The target was a bacterial protein with a cyclophilin-like fold. Its binding site spanned several strands and loops, combining aromatic side chains with an acidic residue and exposed backbone.

Target sequence: MKRAIFIAIILAFSNLYGSNDMKIYVKANNNTVVFKLNNSTASKELYSQLPLKIKVENYSTNEKIFYPPNKLSTSNTPLANAKNGTLAYYAPWGNVVMFYKDFGTGSGLFELGSVESGKEDIPNLFGTIEITKD

The starting design was a helical minibinder of 77 residues: MTLDERIAELFAKLIRSNRNVADLSVAAFEDIVGEPAPGTREAFVEEFKRRFLNDPDFRREFLEYEEVQEVIERYLQ

In silico complex, binder last:
Amino acid sequence: MKRAIFIAIILAFSNLYGSNDMKIYVKANNNTVVFKLNNSTASKELYSQLPLKIKVENYSTNEKIFYPPNKLSTSNTPLANAKNGTLAYYAPWGNVVMFYKDFGTGSGLFELGSVESGKEDIPNLFGTIEITKD
Amino acid sequence: MTLDERIAELFAKLIRSNRNVADLSVAAFEDIVGEPAPGTREAFVEEFKRRFLNDPDFRREFLEYEEVQEVIERYLQ
């Protein structure tokens, strides 16, 4: 039985991310927006896919969105109560959301973190963005 | 266009542009059908329209949600 190996892998990942100091840097056209991620499963999975060079899209009048190449697991991930600057994940369609106006809650909407700097530049992200750990 | 067609097109438009209506529509769809909704926005819109227009039981159940009725009252012209 491979149960012990499975447990050891889980513990190793927990130790790696126990600092709660994951930041992502979203860059486009001389703008940099920095988000501080929470330590949820979805946030760790997003972080593990970086760096990304990816298209950003508009959705509604309050969201910039992108589709990470791999969908995020939302186990141990809180539902969002989204405000201006919330980073969220809409699980049914697999897109990350950068909110630049208040929104609220949704049954498929999970919180990944919040903006640390550059909040006013979120609506100015367009085209291809670069998302990095630094 | 028939009333049902106008409602289907309204929801298709709003699913593409309004997070509250999108989330409501996905949640209601899954509750009614008992299966996960299609996993992309456009696949969901296409399946929603097909069921709403061609499945009277789905249409009736969807229209019974108060939140759906409120969307129709607010946005249908």

Every structure and binding outcome here came from prediction, and nothing was measured.

The binder's second helix made most of the contacts, reaching the target's Glu63, Tyr90, Trp93 and the loop from Phe103 to Gly108. Its first and third helices also touched Trp93. Each mutant was built on and compared with the best design so far, called the template, and its substitutions were kept only if it did better.

The first mutant, R41D, replaced a third-helix arginine that rested against the target's Trp93. It was predicted to impair binding severely. Asp41 still touched Trp93, but the binder's Asp23 lost its packing against the target's Tyr90. A short, charged side chain was probably a poor substitute for arginine's long stem beside an aromatic ring.

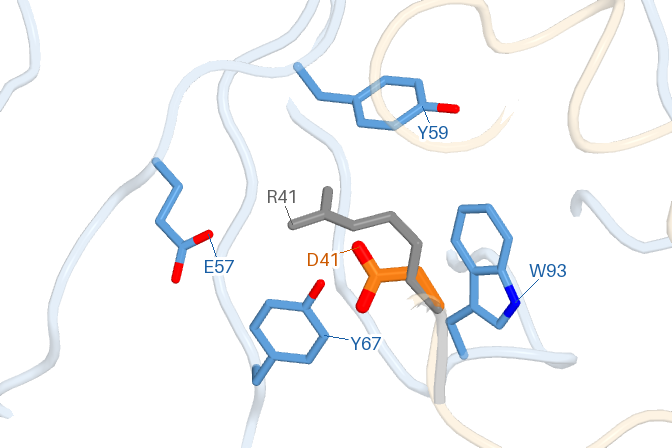
R41D, with the old side chain in gray, the new one in orange, and target residues Glu57, Tyr59, Tyr67 and Trp93 in blue. In every panel, a dashed line is a polar contact in that particular model; the discussion ignores those that don't recur across predictions.

R41S put serine in place of the same arginine beside the target's Trp93. This was expected to reduce affinity. Serine kept that contact, but binder Asp23 no longer packed against target Tyr90, and binder Gly39 lost its backbone hydrogen bond to target Lys71. A small residue here may have let the binder settle differently.

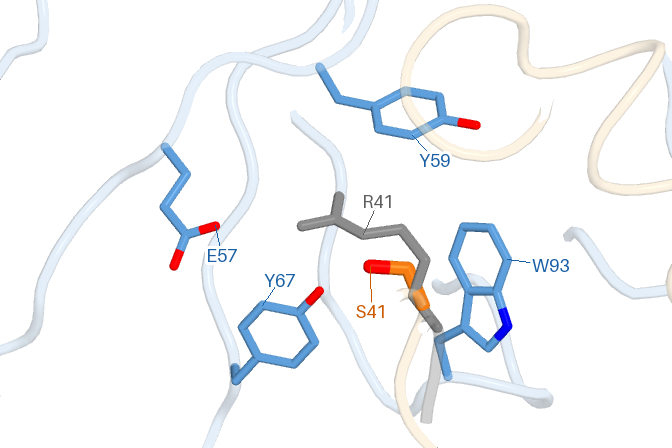
R41S beside the target's Glu57, Tyr59, Tyr67 and Trp93.

A22R and D23A came together in the second helix. Ala22 lay against the target's Trp93, while Asp23 touched its Tyr90 and Gly106 and hydrogen-bonded to Ser107 and Gly108. The pair was predicted to impair binding greatly. The mutant could not be placed reliably on the target, so crowding by arginine and the loss of aspartate's bonds both remained possible causes.

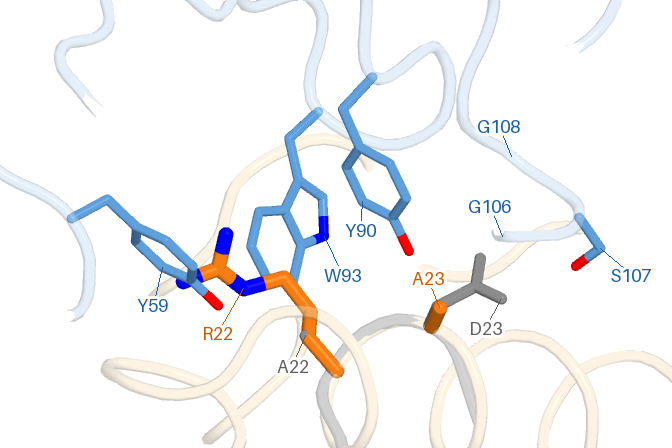
A22R and D23A laid onto the template's pose, near the target's Tyr90, Trp93, Gly106, Ser107 and Gly108.

L14A in the first helix was paired with V33L in the second. Neither original residue had a consistent contact with the target. This mutant was predicted to improve binding and became the template. The new residues made no steady contact either, so the interface did not explain the gain, and neither substitution could be credited alone.

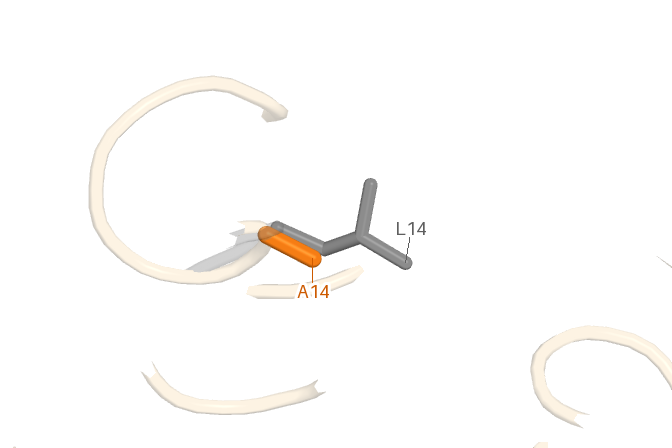
L14A, with no target residue close enough to be drawn.

R16F changed a first-helix arginine that only grazed the target's Tyr59. The swap was expected to reduce affinity. Phenylalanine merely brushed the same tyrosine, gaining no real aromatic packing, and the contacts left the decline unexplained.

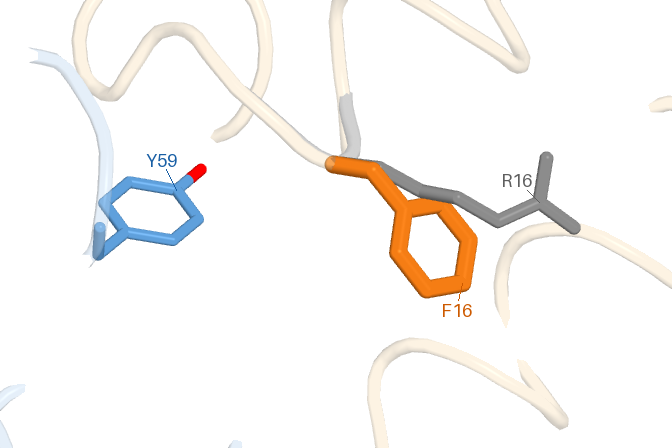
R16F near the target's Tyr59.

F44Y added a hydroxyl to a third-helix phenylalanine at the fringe of the target's Trp93. It was predicted to impair binding sharply. Tyr44 remained in marginal contact with Trp93, while binder Asp23 lost its packing against target Tyr90. The hydroxyl may have disturbed how the helices fitted together, affecting the interface indirectly.

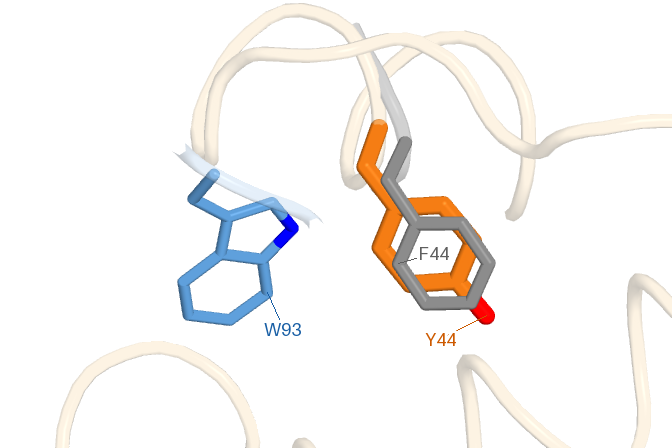
F44Y near the target's Trp93.

D23Y replaced the second-helix aspartate that hydrogen-bonded to the target's Ser107 side chain and the backbone of Ser107 and Gly108. A large reduction in affinity was expected. Tyrosine packed against the target's Tyr90, Phe103, Gly106 and Leu109 but made none of those bonds. Extra packing apparently could not replace a compact carboxylate, which is well suited to accepting hydrogen bonds from a loop.

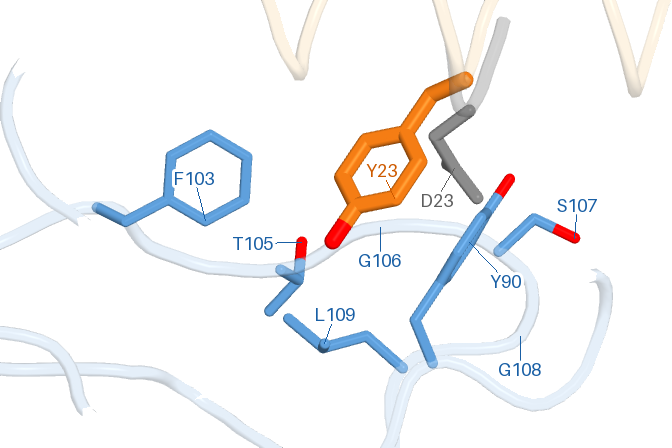
D23Y among the target's Tyr90, Phe103 and loop residues Thr105 to Leu109.

R19T altered the second-helix arginine that formed a salt bridge with the target's Glu63 and lay among its Tyr59, Tyr90 and Phe103. This substitution was predicted to impair binding drastically, and no dependable bound arrangement emerged. Threonine probably lacked both the reach to fill that aromatic patch and the charge to pair with the glutamate.

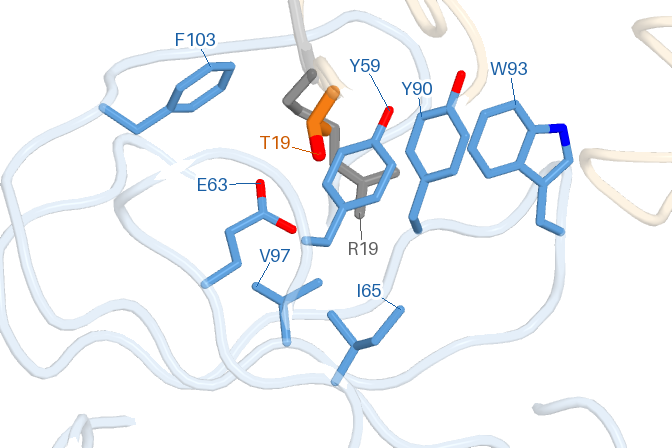
R19T laid onto the template's pose, with target residues including Tyr59, Glu63, Tyr90 and Phe103.

The next mutant combined S17P and D23S. The backbone of Ser17, in the first helix, hydrogen-bonded to the target's Ser60, and Asp23 held the target loop at Ser107 and Gly108. Together they were expected to reduce affinity greatly. The binder's position became uncertain. Proline could have distorted the helix end, or serine could have failed to hold the loop, but the two effects were not separated.

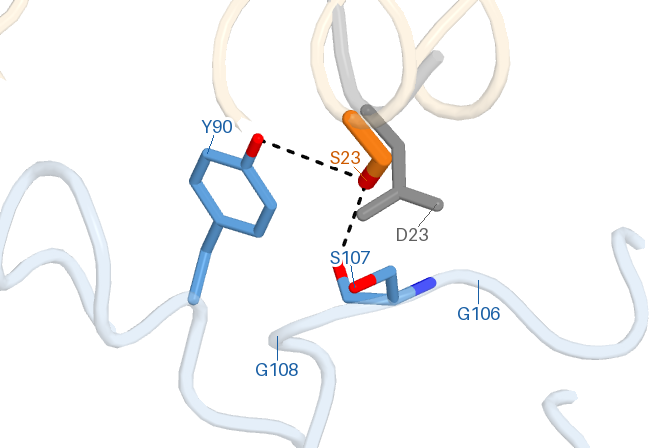
D23S beside the target's Tyr90, Gly106, Ser107 and Gly108.

R19F placed an aromatic ring where the binder's arginine had met the target's Tyr59, Tyr90 and Phe103 and paired with Glu63. The prediction was severely impaired binding, with no convincing model of the complex. Taken with the threonine result, this suggested that the patch needed a long, positively charged side chain despite its aromatic lining.

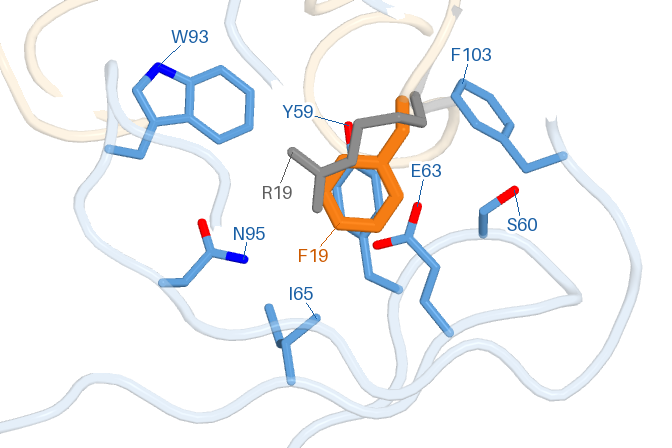
R19F laid onto the template's pose, near the target's Tyr59, Glu63, Trp93 and Phe103.

R19F was then combined with A22R, changing both the partner of the target's Glu63 and the alanine against its Trp93. This mutant was expected to reduce affinity steeply. It could not be positioned with confidence, so an arginine one helical turn away apparently did not make up for the one removed.

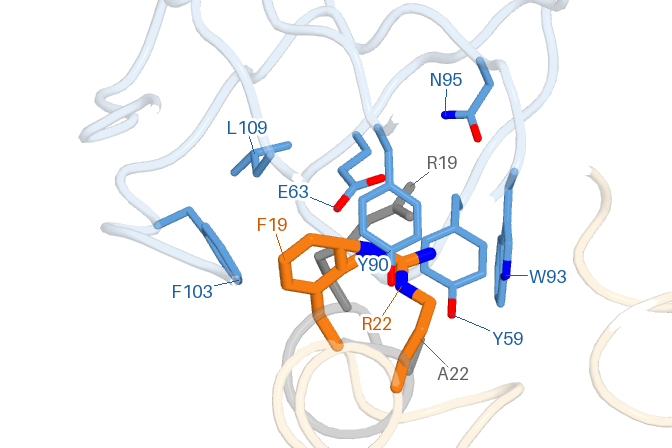
R19F and A22R with target residues including Tyr59, Glu63, Tyr90, Trp93 and Phe103.

R41M exchanged the third-helix arginine on the target's Trp93 for methionine. It was expected to enhance affinity, and it joined L14A and V33L in the template. Met41 packed against the same tryptophan. Given the results with aspartate and serine, arginine's useful feature was probably its long hydrocarbon stem, and methionine offered similar nonpolar reach without a charge.

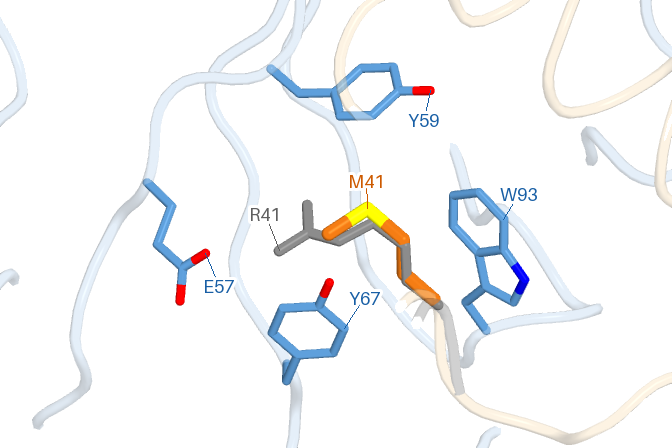
R41M beside the target's Glu57, Tyr59, Tyr67 and Trp93.

I15A and G39R were made together. Ile15, in the first helix, leaned on the target's Trp93 and bonded through its backbone to Tyr59, while the backbone of loop residue Gly39 bonded to the target's Lys71. The combination was predicted to impair binding heavily and gave no trustworthy placement. Lost packing on the tryptophan or a positive charge near the lysine could each have contributed.

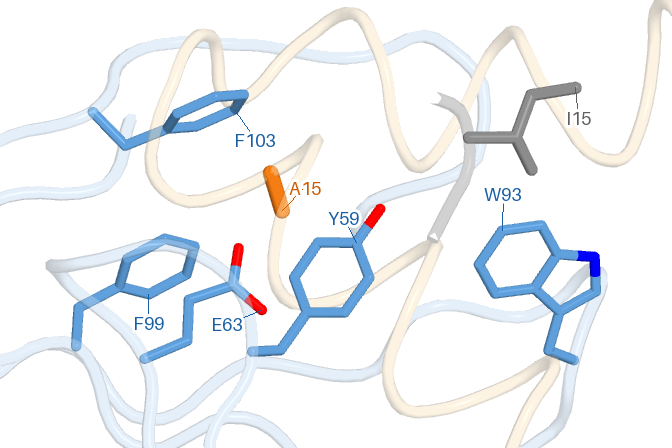
I15A laid onto the template's pose, with the target's Tyr59, Glu63, Trp93, Phe99 and Phe103.

N20K lengthened a second-helix residue that touched the target's Phe103. The change was predicted to improve binding and was carried into the template. Lys20 kept the Phe103 contact and added a hydrogen bond to the backbone of the target's Thr105. Its flexible chain probably allowed it to lie along the ring while its amino group reached a carbonyl.

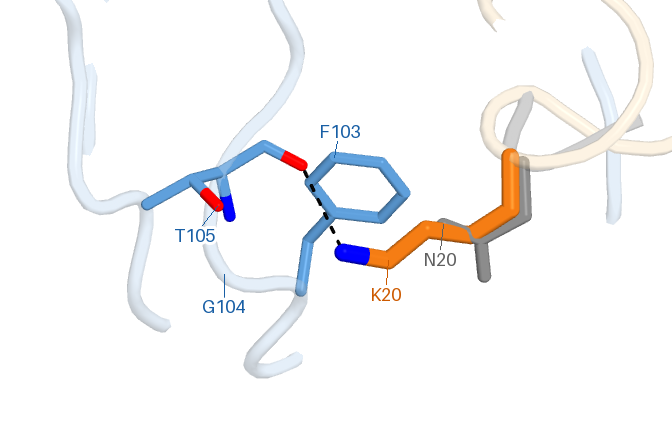
N20K beside the target's Phe103, Gly104 and Thr105.

V26E replaced a second-helix valine nestled against the target's Pro92 and Trp93. It was expected to reduce affinity by a wide margin. Glu26 still touched Pro92 but traded packing on Trp93 for a hydrogen bond to it. That bond probably did not repay the lost nonpolar contact and the cost of partly burying a charge.

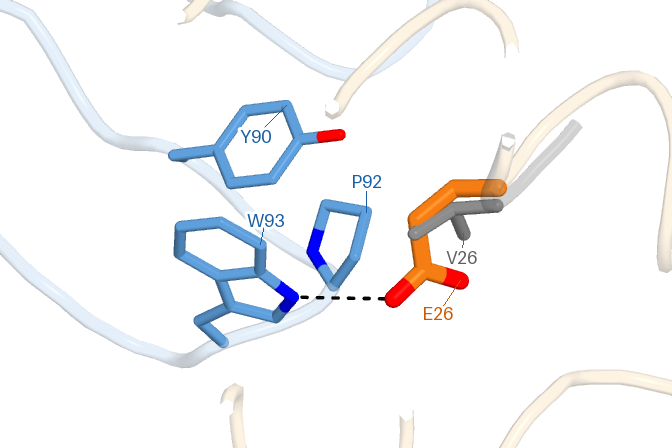
V26E near the target's Tyr90, Pro92 and Trp93.

G39W put tryptophan in place of the loop glycine whose backbone bonded to the target's Lys71. This was predicted to impair binding. Trp39 lay against the target's Lys71, Trp93 and Gly94, but the hydrogen bond disappeared. Glycine may have permitted a loop shape that mattered more than the added surface.

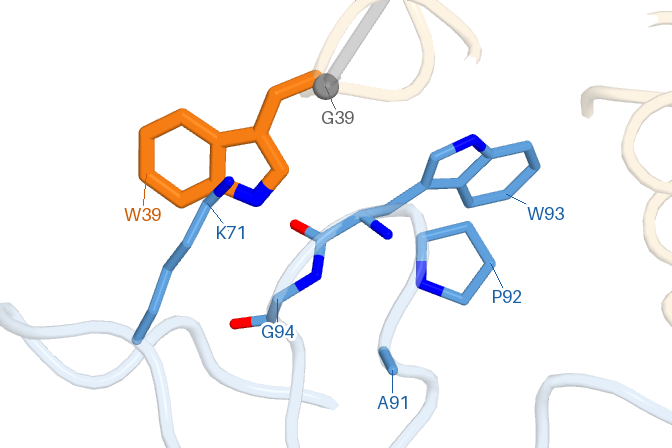
G39W with the target's Lys71, Ala91, Pro92, Trp93 and Gly94.

The best design was the template carrying L14A, N20K, V33L and R41M. Together these substitutions were predicted to improve binding greatly over the start, and the interface was modelled with confidence.

Final sequence: MTLDERIAELFAKAIRSNRKVADLSVAAFEDILGEPAPGTMEAFVEEFKRRFLNDPDFRREFLEYEEVQEVIERYLQ

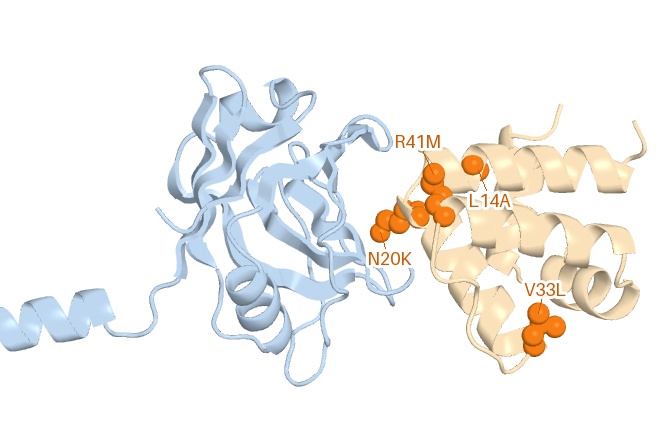
The final complex, with the target in pale blue, the binder in pale orange and the side chains that differ from the start as orange spheres.

Against this target, the predictions favored two polar anchors on the binder's second helix. Arg19 paired with the target's Glu63 amid aromatic rings, and Asp23 hydrogen-bonded to the target's Ser107 and Gly108, as well as Tyr90 in the final model. A lysine at binder position 20 extended this network to the backbone of target Thr105.

Around the target's Trp93, the predictions favored nonpolar binder side chains: Ile15, Ala22, Val26 and a long Met41, although positions 15 and 22 were never changed alone. Backbone hydrogen bonds from the binder's Ile15, Ser17, Asn18 and Gly39 completed the interface. Away from it, Ala14 and Leu33 were favored as a pair.

The changes to avoid, by these predictions, were replacing either anchor, putting an acid at binder position 26 or a short polar residue at 41, and adding bulk at Gly39. R16F and F44Y were also disfavored despite their marginal contact. New packing did not pay where it cost an existing hydrogen bond.